# Tuning a minibinder against an Aeromonas NERD domain-containing protein

The target is a NERD domain-containing protein from Aeromonas.

Target sequence: MQVFLDQLMDRLHRRYTHIFSNYYPAHGSTGFTERNLTNNFVSAMESLYPGTSFSWFEAPICTTDNKHLDAVVFTETEVFFIEAKRFTAPQSKTHSIRNDLERMQSAESQKLIELGLLKPIKRQRYAVVLADVWTETKGKRQIFETWPACLEDESFFYAKTIEFAELPIEGEWKKNYKILVAIKALP

Starting binder: GGKMNLEEFKKLAARLVEEAYIRGEEGEDELEDLVHHEVHAFVKGFSLEVLKAIREYLEDALETADELAETALSHTWRTVLQVYDLKAMQ

Structure prediction before any mutation:
Amino acid sequence: MQVFLDQLMDRLHRRYTHIFSNYYPAHGSTGFTERNLTNNFVSAMESLYPGTSFSWFEAPICTTDNKHLDAVVFTETEVFFIEAKRFTAPQSKTHSIRNDLERMQSAESQKLIELGLLKPIKRQRYAVVLADVWTETKGKRQIFETWPACLEDESFFYAKTIEFAELPIEGEWKKNYKILVAIKALP
Amino acid sequence: GGKMNLEEFKKLAARLVEEAYIRGEEGEDELEDLVHHEVHAFVKGFSLEVLKAIREYLEDALETADELAETALSHTWRTVLQVYDLKAMQ
């Protein structure tokens, strides 16, 4: 798992290096969105399981409200529950992440996601917190500097940050934009 | 000059912070679009020197902003940075 996750992070970093070598990382109506963050992560993950993985975007996680996961990735032996957040409001987004993680741990939510699987193979379940942050404020710098401890959950077994400061391209944005990943096992 | 542009920019920034308070956390996506369009239109013609002064003002303001004000000022800061970076690459 550790070696695979390190390969995934390297592939995600290379994917973003290509993107930012071709397109300025704008935000809002003229730039990349939270969905792009999810898609880039899922694409990197699937590239490491060619022909044996599949994904489900906007997967319903609750039958009684309109809650959806940003993505689910199934492999032959794992299932990854993925939520993406943009840290535009550090305290509110941290709280939202904790709520998402509690839903992912629900046996009912897990059963709902897995109900359509045709093979009875038991899969190891993982929660993925995927985020980006611009470190122009004290609060957002603190999120980056204390990742993943800022989530107040000691059960994360993997965490990584991706930085762009050393890219051989011009732009002062490189000092501030970060991608954050944290992964924990689900029951 | 530069001083006048900065003073007019401060008025724009204050208005965008008020929009953040009006919209609350639920209005973040609409706020982001508003901030980008208003700020880009206001600063797109400014020199690198004036853009740098605006960035310094925003960075100072961000050090003391509450979370809703921070949202407006952060989107403003990123838009100004985009204009700066793209102009500097020419």

All structures and binding outcomes here come from computed models of the interface, and none has been checked by experiment.

## 1. What does E25→D do in a binder loop?

E25→D is predicted to bind about as tightly as the starting design. The shorter acid gives up a hydrogen bond to target S92, and binder E67 loses one to the backbone of target Q91. Neither bond seems essential, and the start remains the parent sequence, the design on which the next step builds.

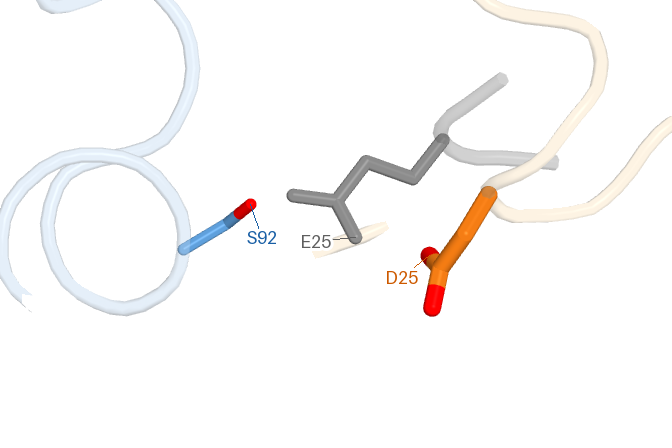
E25→D near target S92, with the old side chain in gray, the new one in orange and target residues in blue. Dashes in these pictures mark polar contacts in a single prediction; the text counts only contacts that most of the models share.

## 2. How does E28→L play out in helix 2?

With E28→L, the binder is predicted to bind more tightly. The glutamate has a hydrogen bond to target T88 and a salt bridge to target K93, whereas leucine finds no lasting partner.

Elsewhere, binder R55, S74 and M89 settle against target E172, E136 and Y24 respectively, while binder E67 and E70 lose hydrogen bonds. This mixed exchange does not clearly explain the gain. The variant becomes the parent sequence.

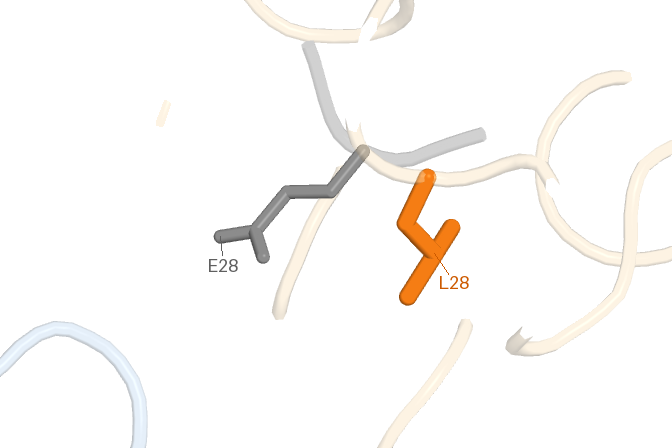
E28→L, with the old binder overlaid on the new pose and no target residue near enough to draw.

## 3. Does D33→S change anything?

D33→S leaves predicted binding essentially unchanged. The helix 2 aspartate rests against target S29, which serine only grazes. That loop contact appears to matter little, and the mutation is not kept.

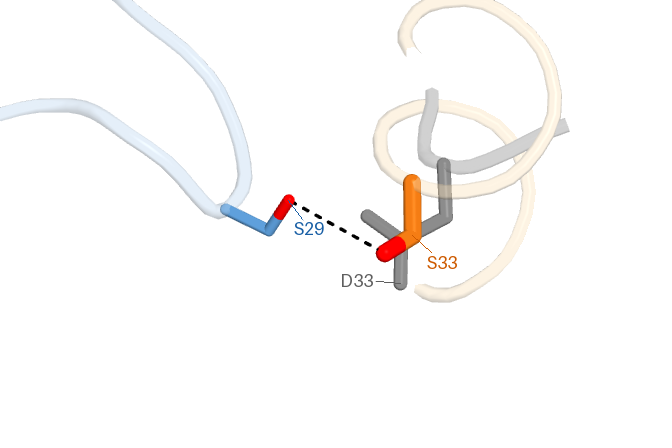
D33→S beside target S29.

## 4. What comes of E63→D + S74→K?

The pair is predicted to bind much more weakly and is dropped. In helix 3, aspartate 63 preserves the salt bridge to target R141 and adds a hydrogen bond to the backbone of target K138. In helix 4, serine 74's hydrogen bond to target E136 disappears, and the lysine merely brushes target T88 and E136. The lysine looks the likelier cause, though this step cannot separate the two.

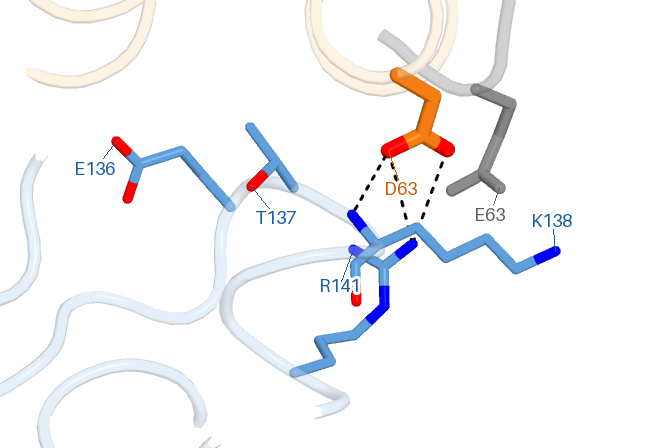
E63→D with target E136, T137, K138 and R141.

## 5. What about S74→K alone?

S74→K is also predicted to bind far more weakly, so it suffices for a large loss and is left out. The lysine reaches the backbone of target T88 and lies against target E136, but lacks serine's hydrogen bond to that acid. It also brings a positive charge close to target K140. The site probably suits a small, neutral hydrogen-bonding group.

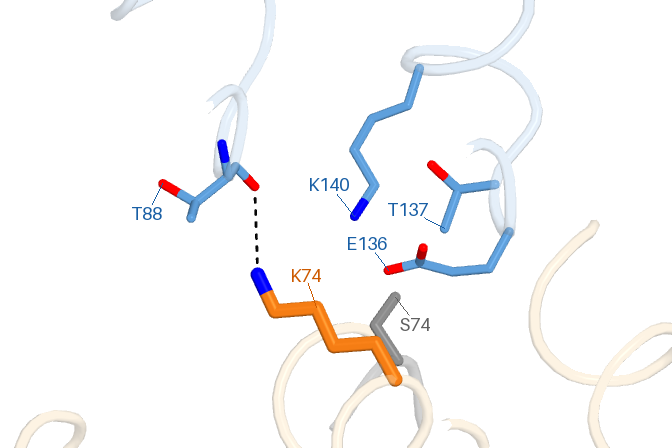
S74→K among target T88, E136, T137 and K140.

## 6. Where does L62→R + R78→Q lead?

This variant is predicted to bind much more weakly than the parent sequence, which stays in place. At position 62 in helix 3, leucine's packing against target E136 gives way to a hydrogen bond with that residue's backbone. Glutamine 78 in helix 4 touches target H27 and W134, as arginine does.

New bonds form from helix 2, but binder S74 loses its hydrogen bond to target E136, and binder R55 and Y84 stop packing against target E172. Those indirect losses may explain the drop, which cannot be assigned to either mutation.

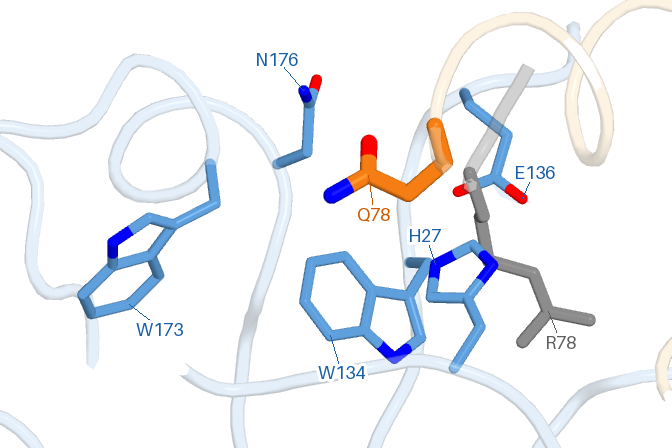
R78→Q with target H27, W134, E136, W173 and N176.

## 7. How does helix 4 respond to E70→Y?

E70→Y is predicted to bind more weakly and is not retained. Glutamate sits against target T137, while tyrosine instead touches target T88 and hydrogen-bonds to target E136. Among other shifts, binder E63 loses its salt bridge to target R141. Making room for the large ring may cost more than its new contacts return.

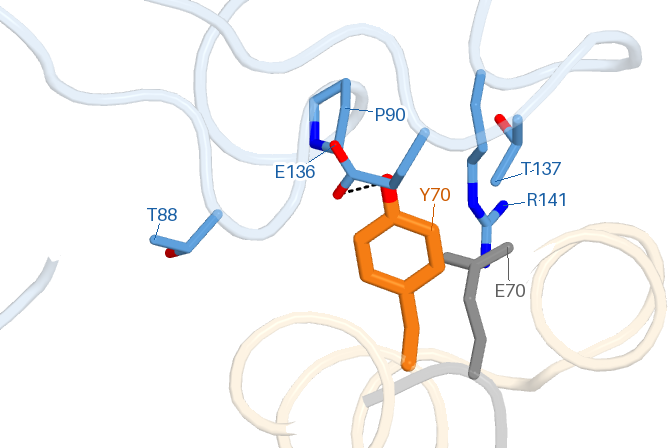
E70→Y near target T88, P90, E136, T137 and R141.

## 8. What follows from E70→N + M89→V?

Together they are predicted to bind far more weakly, and neither is kept. In the parent sequence, E70 touches target T137, and M89, at the end of helix 4, reaches target Y24 and E170. Both replacements are shorter, but the variant cannot be placed reliably on the target, so its contacts offer no explanation.

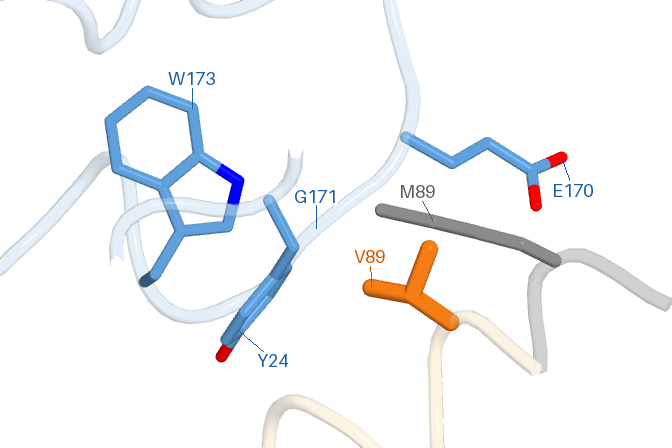
M89→V overlaid on the earlier design's pose, with target Y24, E170, G171 and W173.

## 9. What is the effect of E32→I + L81→W?

Predicted binding is much weaker, and the parent sequence stands. Isoleucine cannot make the side-chain hydrogen bond that E32 in helix 2 forms with the backbone of target G28. Tryptophan may be too bulky where L81 in helix 4 meets target E172 and W173. Both ideas are tentative, because the variant has no dependable modelled pose.

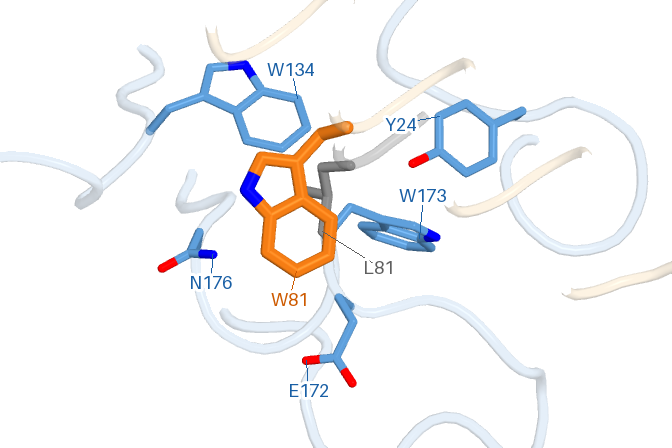
L81→W with target Y24, W134, E172, W173 and N176.

## 10. How does L81→M + M89→V compare?

This combination is predicted to bind far more weakly and is set aside. Methionine 81 keeps leucine's contact with target E172 but loses target W173. Valine 89 still reaches target E170 but no longer target Y24. Each position gives up an aromatic partner, suggesting that shape matters here as well as hydrophobicity.

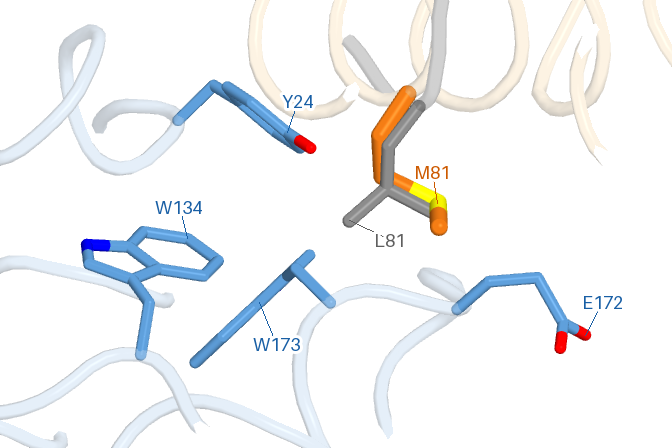
L81→M beside target Y24, W134, E172 and W173.

## 11. What happens with E70→N + W77→N?

The binder is predicted to bind much more weakly, so both mutations are discarded. In the parent sequence, W77 in helix 4 spreads across target W134, E136 and N176, a surface that asparagine could hardly cover. That is a plausible cause, but the variant's placement is uncertain, and E70's contact with target T137 may suffer too.

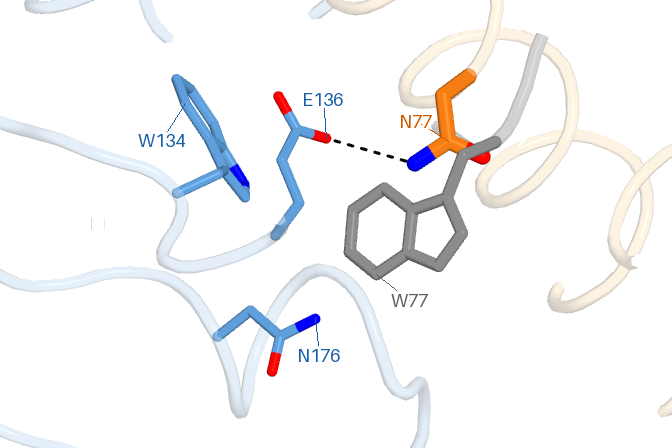
W77→N facing target W134, E136 and N176.

## 12. How does D85→H fare?

D85→H is predicted to bind far more weakly and goes no further. This helix 4 aspartate nestles against target Y24, G171 and E172, hydrogen-bonding to the tyrosine and to the backbone of target E172 and W173. A compact carboxylate is well suited to accepting such bonds, and a histidine ring probably cannot reproduce them. No trustworthy pose shows what it does instead.

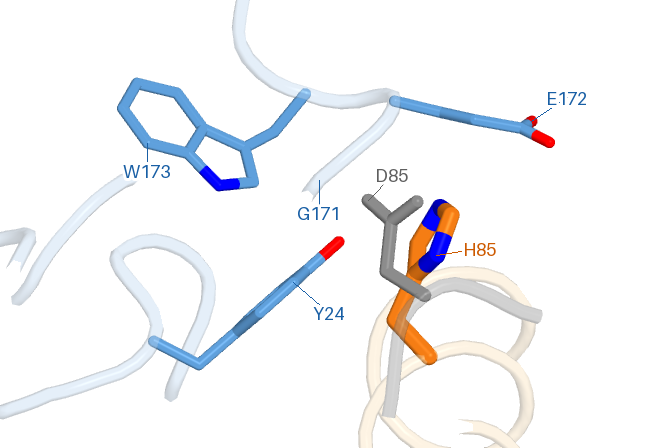
D85→H with target Y24, G171, E172 and W173.

## 13. What does L62→E + H75→F bring?

The pair is predicted to bind more tightly and becomes the parent sequence. Glutamate 62 keeps leucine's contact with target E136, adds target T137 and forms a salt bridge with target K140, which may offset the like charge of E136. In helix 4, phenylalanine 75 leans on target T88, where histidine has no stable contact.

Binder E63 also gains contacts with target T137 and K138. Either mutation, or both, could be responsible for the improvement.

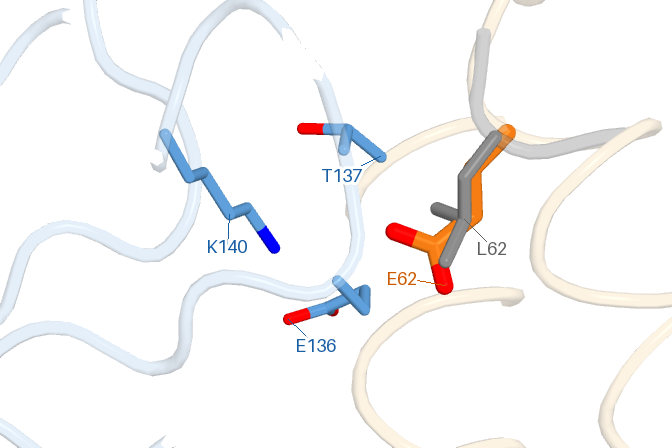
L62→E near target E136, T137 and K140, with the old binder overlaid on the new pose.

## 14. What does L81→M do by itself?

L81→M is predicted to bind more weakly, so leucine stays. Both side chains touch target W134, E172 and W173, but the hydrogen bond from residue 81's backbone to target Y24 is lost. Branched leucine may seat this part of the helix better than flexible methionine.

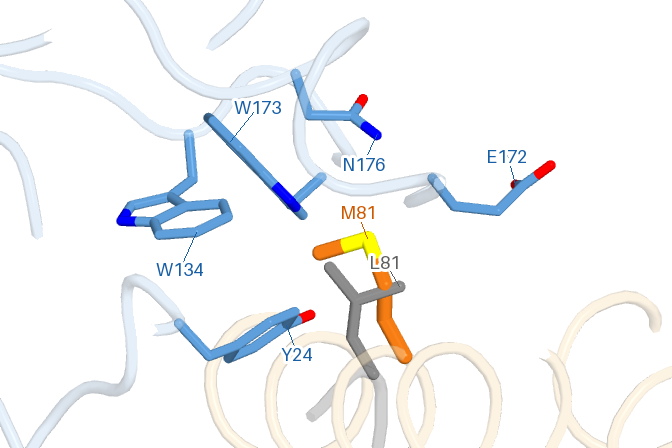
L81→M among target Y24, W134, E172, W173 and N176.

## 15. How does E62→M + R78→Q turn out?

This variant is predicted to bind more weakly and is not carried forward. Methionine 62 still lies against target E136 and T137 but cannot form the salt bridge to target K140. Glutamine 78 retains target H27 and W134, gains a hydrogen bond to target E136 and removes a positive charge near K140. Those changes at 78 look helpful, which casts suspicion on the lost salt bridge without isolating it.

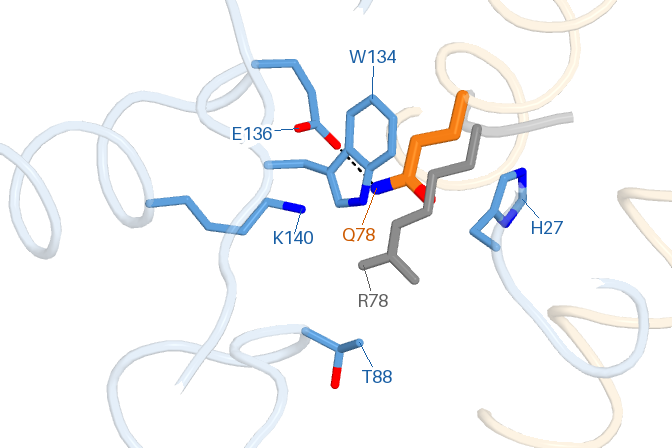
R78→Q with target H27, T88, W134, E136 and K140.

## 16. What results from R55→L + E62→L?

With these two leucines in helix 3, predicted binding is weaker, and the parent sequence is unchanged. Position 55 loses its salt bridge to target E172, and position 62 loses its bridge to target K140 along with its contact with target T137. Binder E63 also loses some contacts with that stretch. Charge pairing along this helix seems useful, although the share of each bridge is unknown.

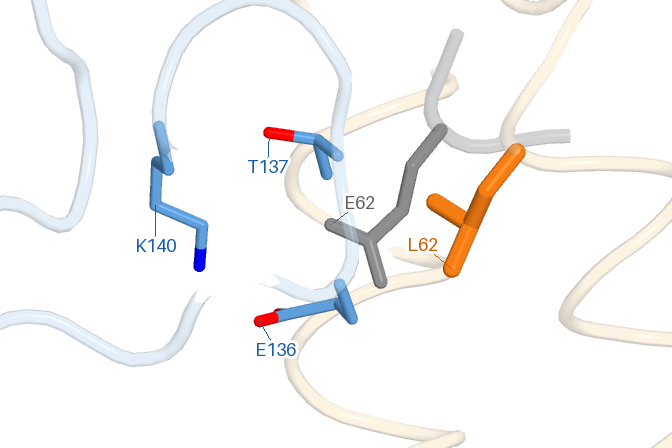
E62→L beside target E136, T137 and K140.

## 17. Where does L28→E + H70 in place of glutamate (E70→H) lead?

L28→E + E70→H is predicted to bind more tightly and becomes the parent sequence. Unlike leucine, the restored glutamate 28 forms salt bridges with target R86 and K93 and a hydrogen bond to target T88. Histidine 70 fits against target A89, P90, T137 and K140, which glutamate only skims. Binder D29 and E32 also pair with target R86, while binder E62 loses its bridge to K140.

Since step 2 favors leucine at 28, either histidine drives this gain or the value of E28 depends on its surroundings.

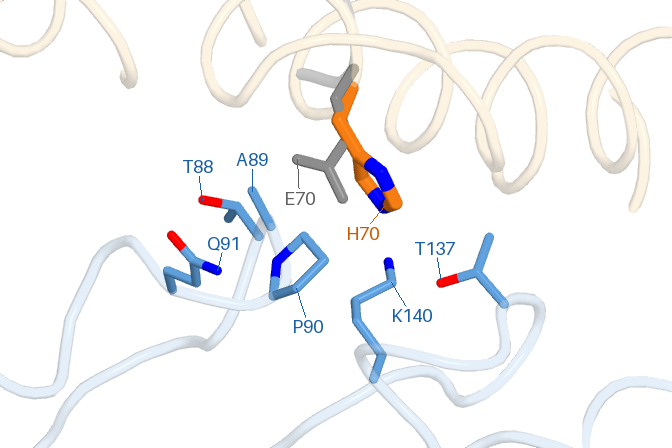
E70→H among target T88, A89, P90, Q91, T137 and K140.

## 18. What does H70→Y + R78→Q change?

The pair is predicted to bind more weakly and is not adopted. Tyrosine 70 gains a hydrogen bond to target T137 but loses target A89. Glutamine 78 exchanges target T30 for H27 and hydrogen-bonds to target W134. Meanwhile, binder E28 and D29 lose their salt bridges to target R86, which may outweigh the new bonds. The effects of the two mutations cannot be separated.

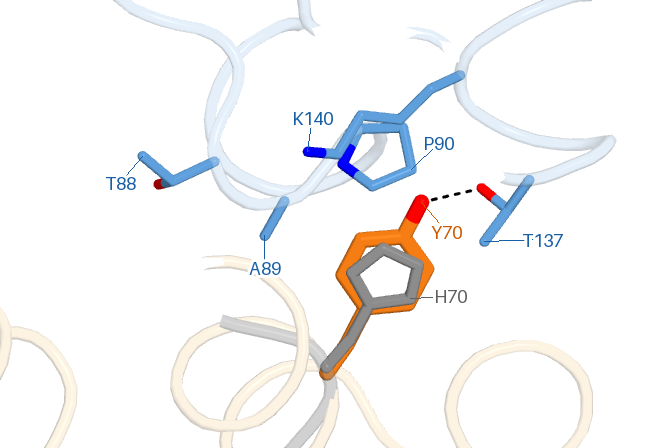
H70→Y with target T88, A89, P90, T137 and K140.

## What does this target want from a binder?

The best design is the one from step 17. It differs from the start by L62→E + E70→H + H75→F and is predicted to bind much more tightly.

Final sequence: GGKMNLEEFKKLAARLVEEAYIRGEEGEDELEDLVHHEVHAFVKGFSLEVLKAIREYLEDAEETADELAHTALSFTWRTVLQVYDLKAMQ

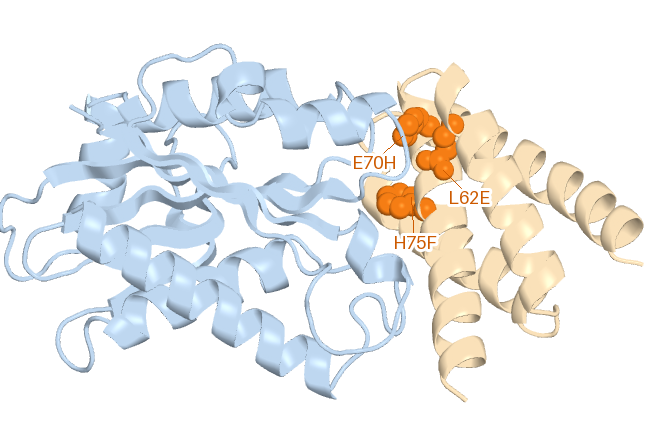
The final complex, with the target in pale blue, the binder in pale orange and side chains that differ from the start as orange spheres.

Binder helix 4 carries most of the modelled interface. Single mutations give the clearest evidence: the predictions favor aspartate at 85 for target Y24 and the E172–W173 backbone, leucine at 81 against target E172 and W173, and a small serine at 74 beside target E136 and K140.

Paired mutations suggest a preference for tryptophan at 77 against target W134, phenylalanine at 75 against target T30 and T88, histidine at 70 between target P90 and T137, and methionine at 89. Around this core, the best model places binder acids 28, 29 and 32 near target R86, binder E62 against target T137, and binder R55 opposite target E172.

The predictions argue against lysine at 74, histidine at 85, methionine at 81 and tyrosine at 70. Glutamine at 78, asparagine at 70 and valine at 89 appear only in variants predicted to be weaker, though never alone. An added hydrogen bond is not enough reason to keep a mutation, because contacts elsewhere can be lost along with it.